Reading a minibinder's interface with 7,8-dihydroneopterin aldolase

The target, 7,8-dihydroneopterin aldolase from Legionellales: MDTLSIHQLKLMTLIGINPDERINPQMLTMDIVMQYDASHAIHSDDINHAINYANVTSAIEQLTQTTHFNLIEALAERTCELLLTKFPIGSITLTINKQPVDMPNIDHVSIAITRTCSVPIL

The starting design, a 63-residue minibinder: PNPHEIKRTKALIAYLEPIVAEGSEDARAFVEQARAGLASGNGDVRFEAYYRANRFYEDYKRN

The target site combines helical residues, including E77, R78, E81, L82, T85 and K86, with loop residues, including F87, P88 and the stretch from C117 to L122. The binder faces it mainly with helices 1 and 3, and every mutation is in the binder. All structures and binding outcomes here come from prediction, not measurement.

Problem: In helix 3, Y51 rests against target R78 and E81, N54 hydrogen-bonds to target E81 and S118, and K61 bonds to the S118 backbone. What does Y51H/N54L/K61L do?

Solution: It is predicted to weaken binding, and no reliable pose emerges. A smaller ring and lost polar groups could both matter, but their effects cannot be separated.

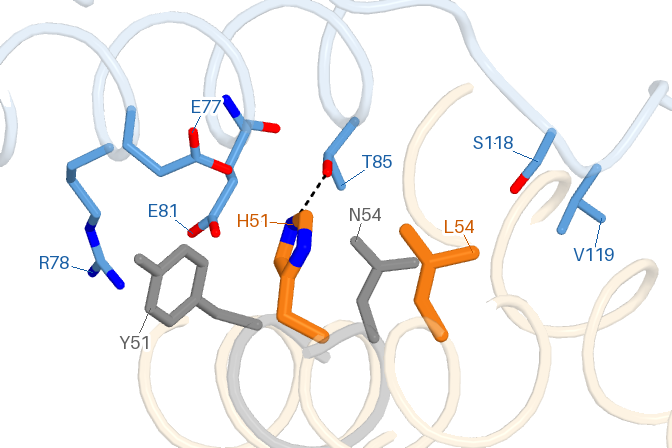
Y51H and N54L near target R78, E81 and S118, with old side chains gray, new ones orange and target residues blue. These views use one predicted model apiece and draw its polar contacts as dashes; the text counts only contacts that most of the models share.

Problem: N2, in the binder's opening loop, hydrogen-bonds to the backbone of target K86. How does N2F/Y51Q/N54P fare, changing it along with the same two neighbors of target E81?

Solution: It ranks far lower, and its placement is uncertain. Proline may disrupt helix 3, though the lost tyrosine ring or N2 bond could also be responsible.

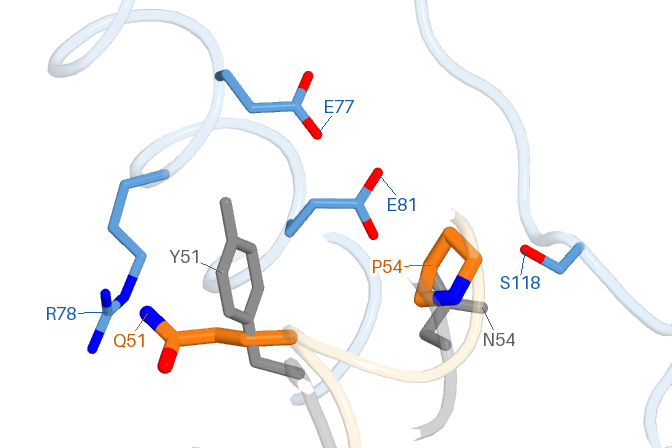
Y51Q and N54P, overlaid on the earlier pose, near target R78, E81 and S118.

Problem: E5 in helix 1 forms a salt bridge with target K86 and meets target T85 through packing and a backbone hydrogen bond. What follows from E5L?

Solution: The mutation is expected to reduce affinity sharply. The model finds no convincing pose, plausibly because leucine cannot pair with the lysine's positive charge.

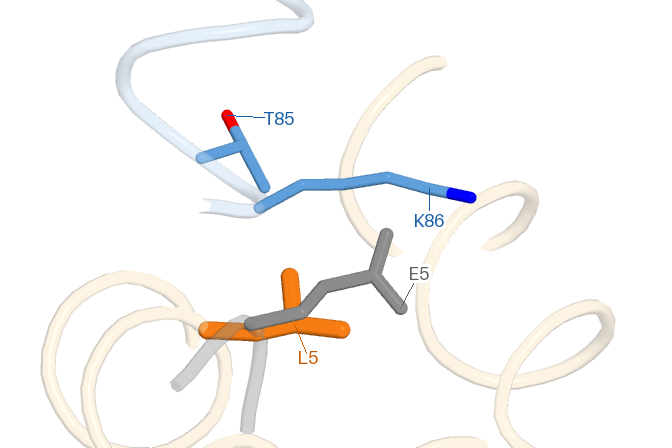
E5L beside target T85 and K86.

Problem: E5 pairs with target K86, A11 grazes target V119 to L122, and Y57 lies against target S118 and V119. What about E5Y/A11M/Y57S?

Solution: This variant comes out far behind in the prediction, with no dependable pose. Losing the E5 charge again may be enough, although the other mutations could contribute.

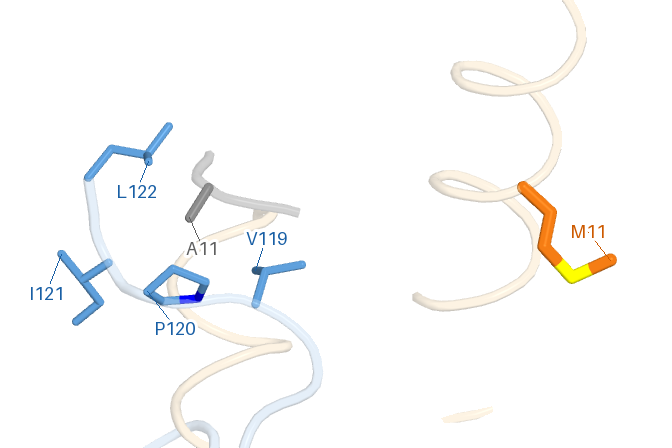
A11M, superimposed on the earlier pose, beside target V119 to L122.

Problem: A11 in helix 1 only brushes that target loop. What happens with A11S alone?

Solution: It outperforms the start in silico and becomes the best design so far. S11 nestles against target I121 and L122 and hydrogen-bonds to the L122 backbone, while binder H4 gains contact with I121. Serine probably suits this spot by adding a polar group with little bulk.

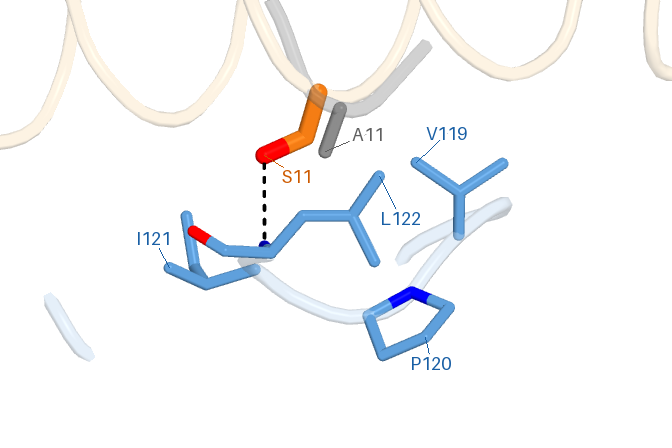
A11S beside target V119 to L122.

Problem: N2 now leans on target K86 as well as bonding to its backbone. What is the effect of N2G?

Solution: Predicted binding weakens greatly. G2 makes no lasting contact, and binder H4, E5 and L12 lose packing against target I121, T85 and V119, respectively. The asparagine seems to help hold the start of helix 1 in place.

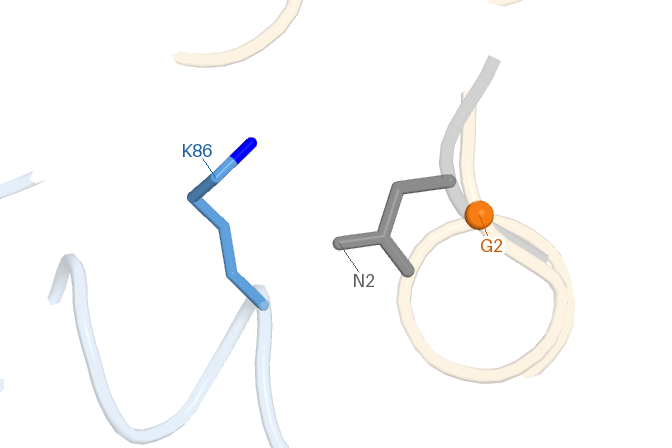
N2G beside target K86.

Problem: N54 hydrogen-bonds to target E81 and S118. How does N54L fare by itself?

Solution: It ranks lower than the best design so far. L54 touches E81 but forms neither bond. Binder R8 gains a bond to the target L84 backbone, while H4, S11 and E58 lose some packing. In this setting, nonpolar contact apparently fails to repay those losses.

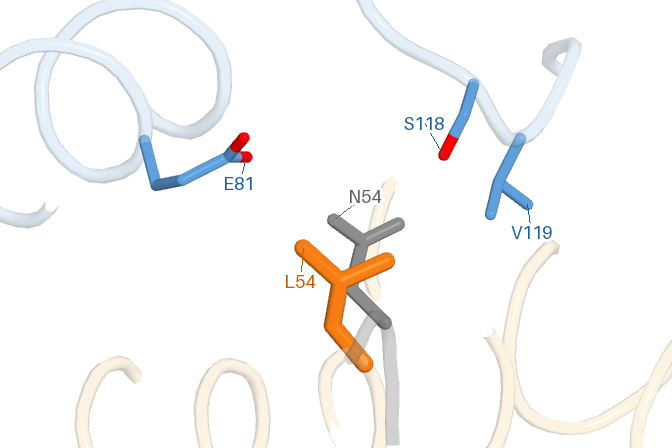
N54L near target E81, S118 and V119.

Problem: R8 in helix 1 lies against target T85, C117 and I121 and bonds to the V119 backbone. P18 has no regular target contact, and D44 in helix 3 skims target Q62. What does R8M/P18A/D44I do?

Solution: It is expected to enhance affinity and is carried forward. M8 keeps the packing without the hydrogen bond, A18 stays clear, and I44 reaches target Q62, L63 and T66. Binder Y15 gains a bond to the target P120 backbone, though N2, H4 and E5 lose some packing and R46 nears the like-charged target K86. Added nonpolar contact may explain the gain, but no single mutation can be credited.

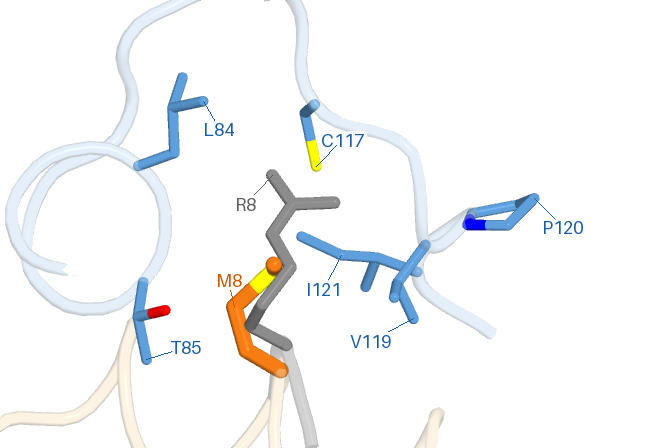
R8M among target T85, C117, V119 and I121.

Problem: In the best design so far, Y57 of helix 3 no longer touches the target consistently. What comes of Y57W?

Solution: Tryptophan comes out ahead in the prediction and is kept. It settles on target V119 and P120, its larger ring probably reaching nonpolar surface that tyrosine covers less well.

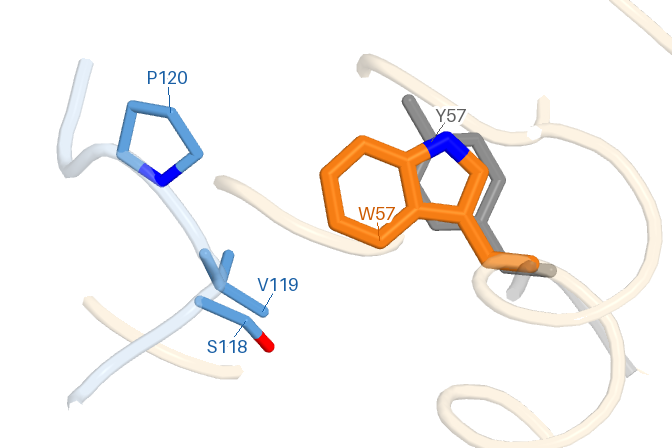
Y57W near target S118, V119 and P120.

Problem: M8 contacts target C117 and I121, W57 covers target V119 and P120, and K61 just reaches target S118. How does M8R/W57Y/K61Q compare?

Solution: It underperforms in silico. R8 bonds to the backbones of target L84 and V119, and other contacts return, but Y57 misses P120, Q61 makes no stable contact, and binder I44 leaves target Q62 and L63. Extra hydrogen bonds evidently need not improve a design. Giving up tryptophan may account for part of the decline.

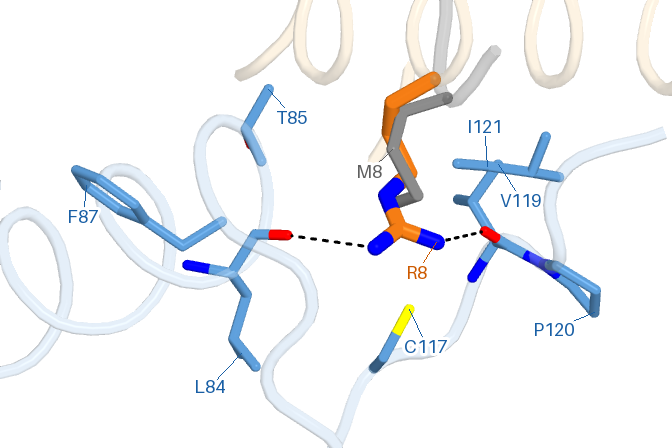
M8R near target L84, T85, C117, V119 and I121.

Problem: In helix 1, A14 grazes target L122, and Y15 lies along target V119, P120 and L122, bonding to the P120 backbone. Y51 sits against target E77, R78 and E81, bonding to E77. What does A14L/Y15E/Y51F do?

Solution: It ranks much lower, and the model cannot place it with confidence. Glutamate seems ill suited to the nonpolar loop, and phenylalanine lacks the hydroxyl for E77, but neither is tested alone.

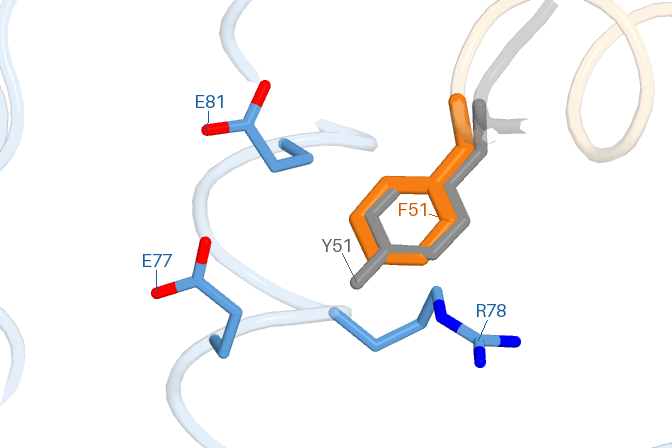
Y51F beside target E77, R78 and E81.

Problem: R55 in helix 3 has no persistent target contact. What is the result of R55K?

Solution: Predicted binding is essentially unchanged, so the mutation is not kept. K55 forms salt bridges with target E77 and E81, while binder E58 comes close to the like-charged E81. Repulsion may offset the attraction, or exposed salt bridges may simply add little.

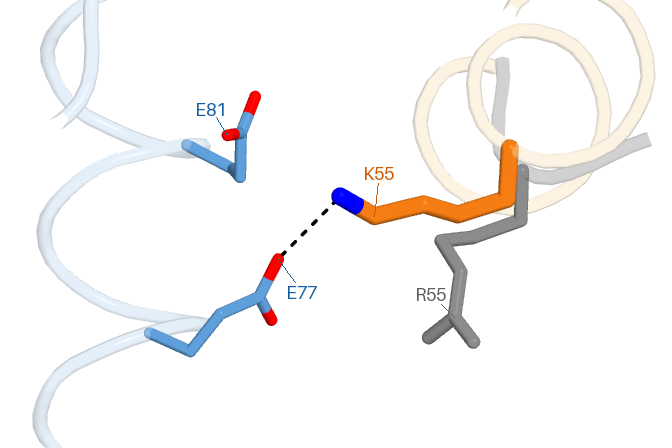
R55K near target E77 and E81.

Problem: F47 in helix 3 fits against target R78, E81, L82 and T85. What happens when F47Y adds a hydroxyl?

Solution: The mutation is predicted to weaken binding severely. Y47 bonds to the backbones of target R78 and L82 but loses T85. Binder I44 parts from target L63, and Y51 from target E77. The hydroxyl probably shifts helix 3 out of a snug fit.

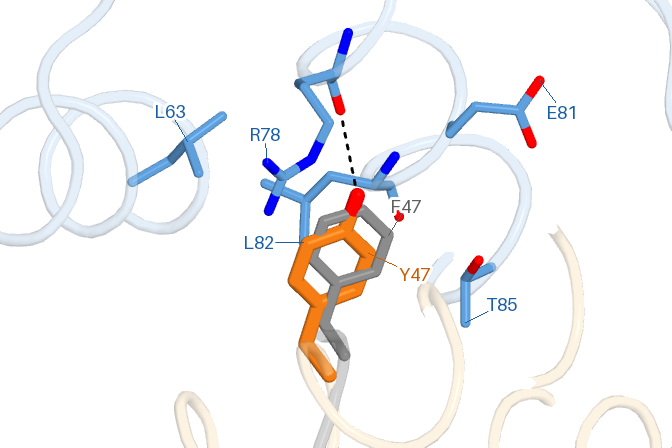
F47Y among target L63, R78, E81, L82 and T85.

Problem: Y51 spans target E77, R78 and E81, with a hydrogen bond to E77. How does Y51N fare?

Solution: It comes out far behind in the prediction, leaving the pose unresolved. Asparagine can hydrogen-bond, but likely lacks the reach and broad face of tyrosine.

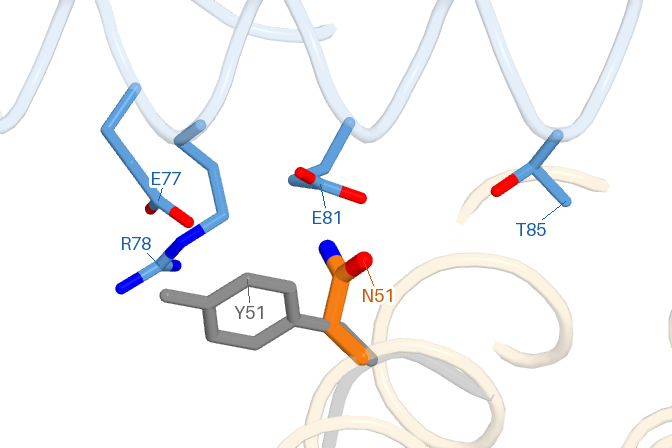
Y51N, laid onto the earlier pose, near target E77, R78 and E81.

Problem: F47 sits against target R78, E81, L82 and T85. N54 now only brushes target E81, S118 and V119, and E58 hydrogen-bonds to S118. What about F47W/N54K/E58I?

Solution: Expected affinity drops steeply, and no trustworthy pose results. Tryptophan may crowd the space that phenylalanine fills, although the lost E58 bond or the new lysine could also matter.

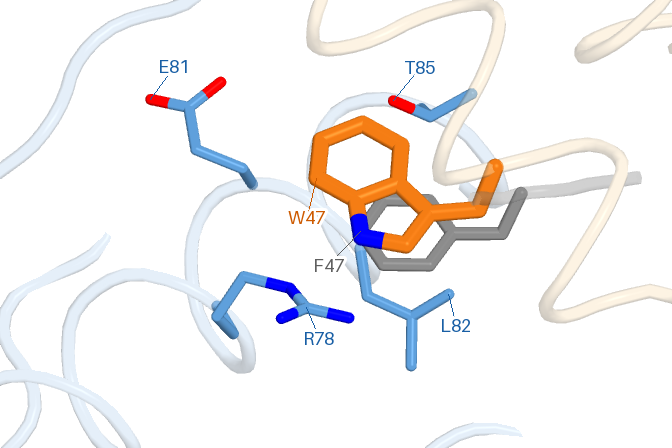
F47W among target R78, E81, L82 and T85.

Problem: N54 lies at the edge of contact with target E81, S118 and V119, while binder R55 and the terminal N63 have no steady partners. What does N54L/R55K/N63Q do?

Solution: It ranks higher and is adopted. L54 rests on target E81, K55 forms a salt bridge with target E77, and Q63 stays free. Binder W57 adds contact with target S118, though E58 again nears E81. Leucine may cost less now that N54 has already lost its hydrogen bonds, but the contacts do not reveal which mutation brings the gain.

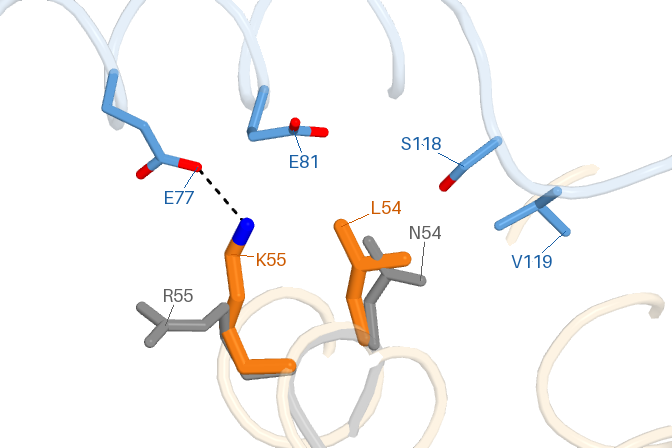
N54L and R55K near target E77, E81, S118 and V119.

This last variant is the overall best, carrying R8M/A11S/P18A/D44I/N54L/R55K/Y57W/N63Q. It ranks far higher than the start, and its interface is predicted with confidence.

The final design: PNPHEIKMTKSLIAYLEAIVAEGSEDARAFVEQARAGLASGNGIVRFEAYYRALKFWEDYKRQ

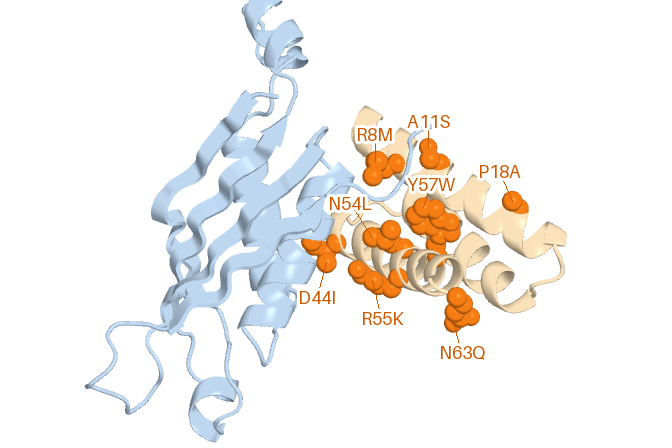
The whole final complex, with the target pale blue, the binder pale orange and side chains that differ from the start as orange spheres.

Against the target's helical surface, the predictions favor phenylalanine at binder position 47, beside target L82, and tyrosine at 51, across target E77, R78 and E81. At target K86, they favor binder N2 for the backbone and a negatively charged E5 for the side chain. Along the target's V119 to L122 loop, they favor a small hydrogen-bonding serine at binder position 11 and a broad tryptophan at 57.

Binder M8, Y15 and I44 supply further packing, and L54 and K55 face the target's glutamates, but support for these comes only from combined mutations. Leucine at 54 depends on context, and lysine at 55 is neutral alone.

The predictions argue against removing the side chain at binder position 2, the charge at 5 or the ring at 51, and against adding a hydroxyl at 47. New hydrogen bonds and salt bridges appear most useful when the surrounding packing survives.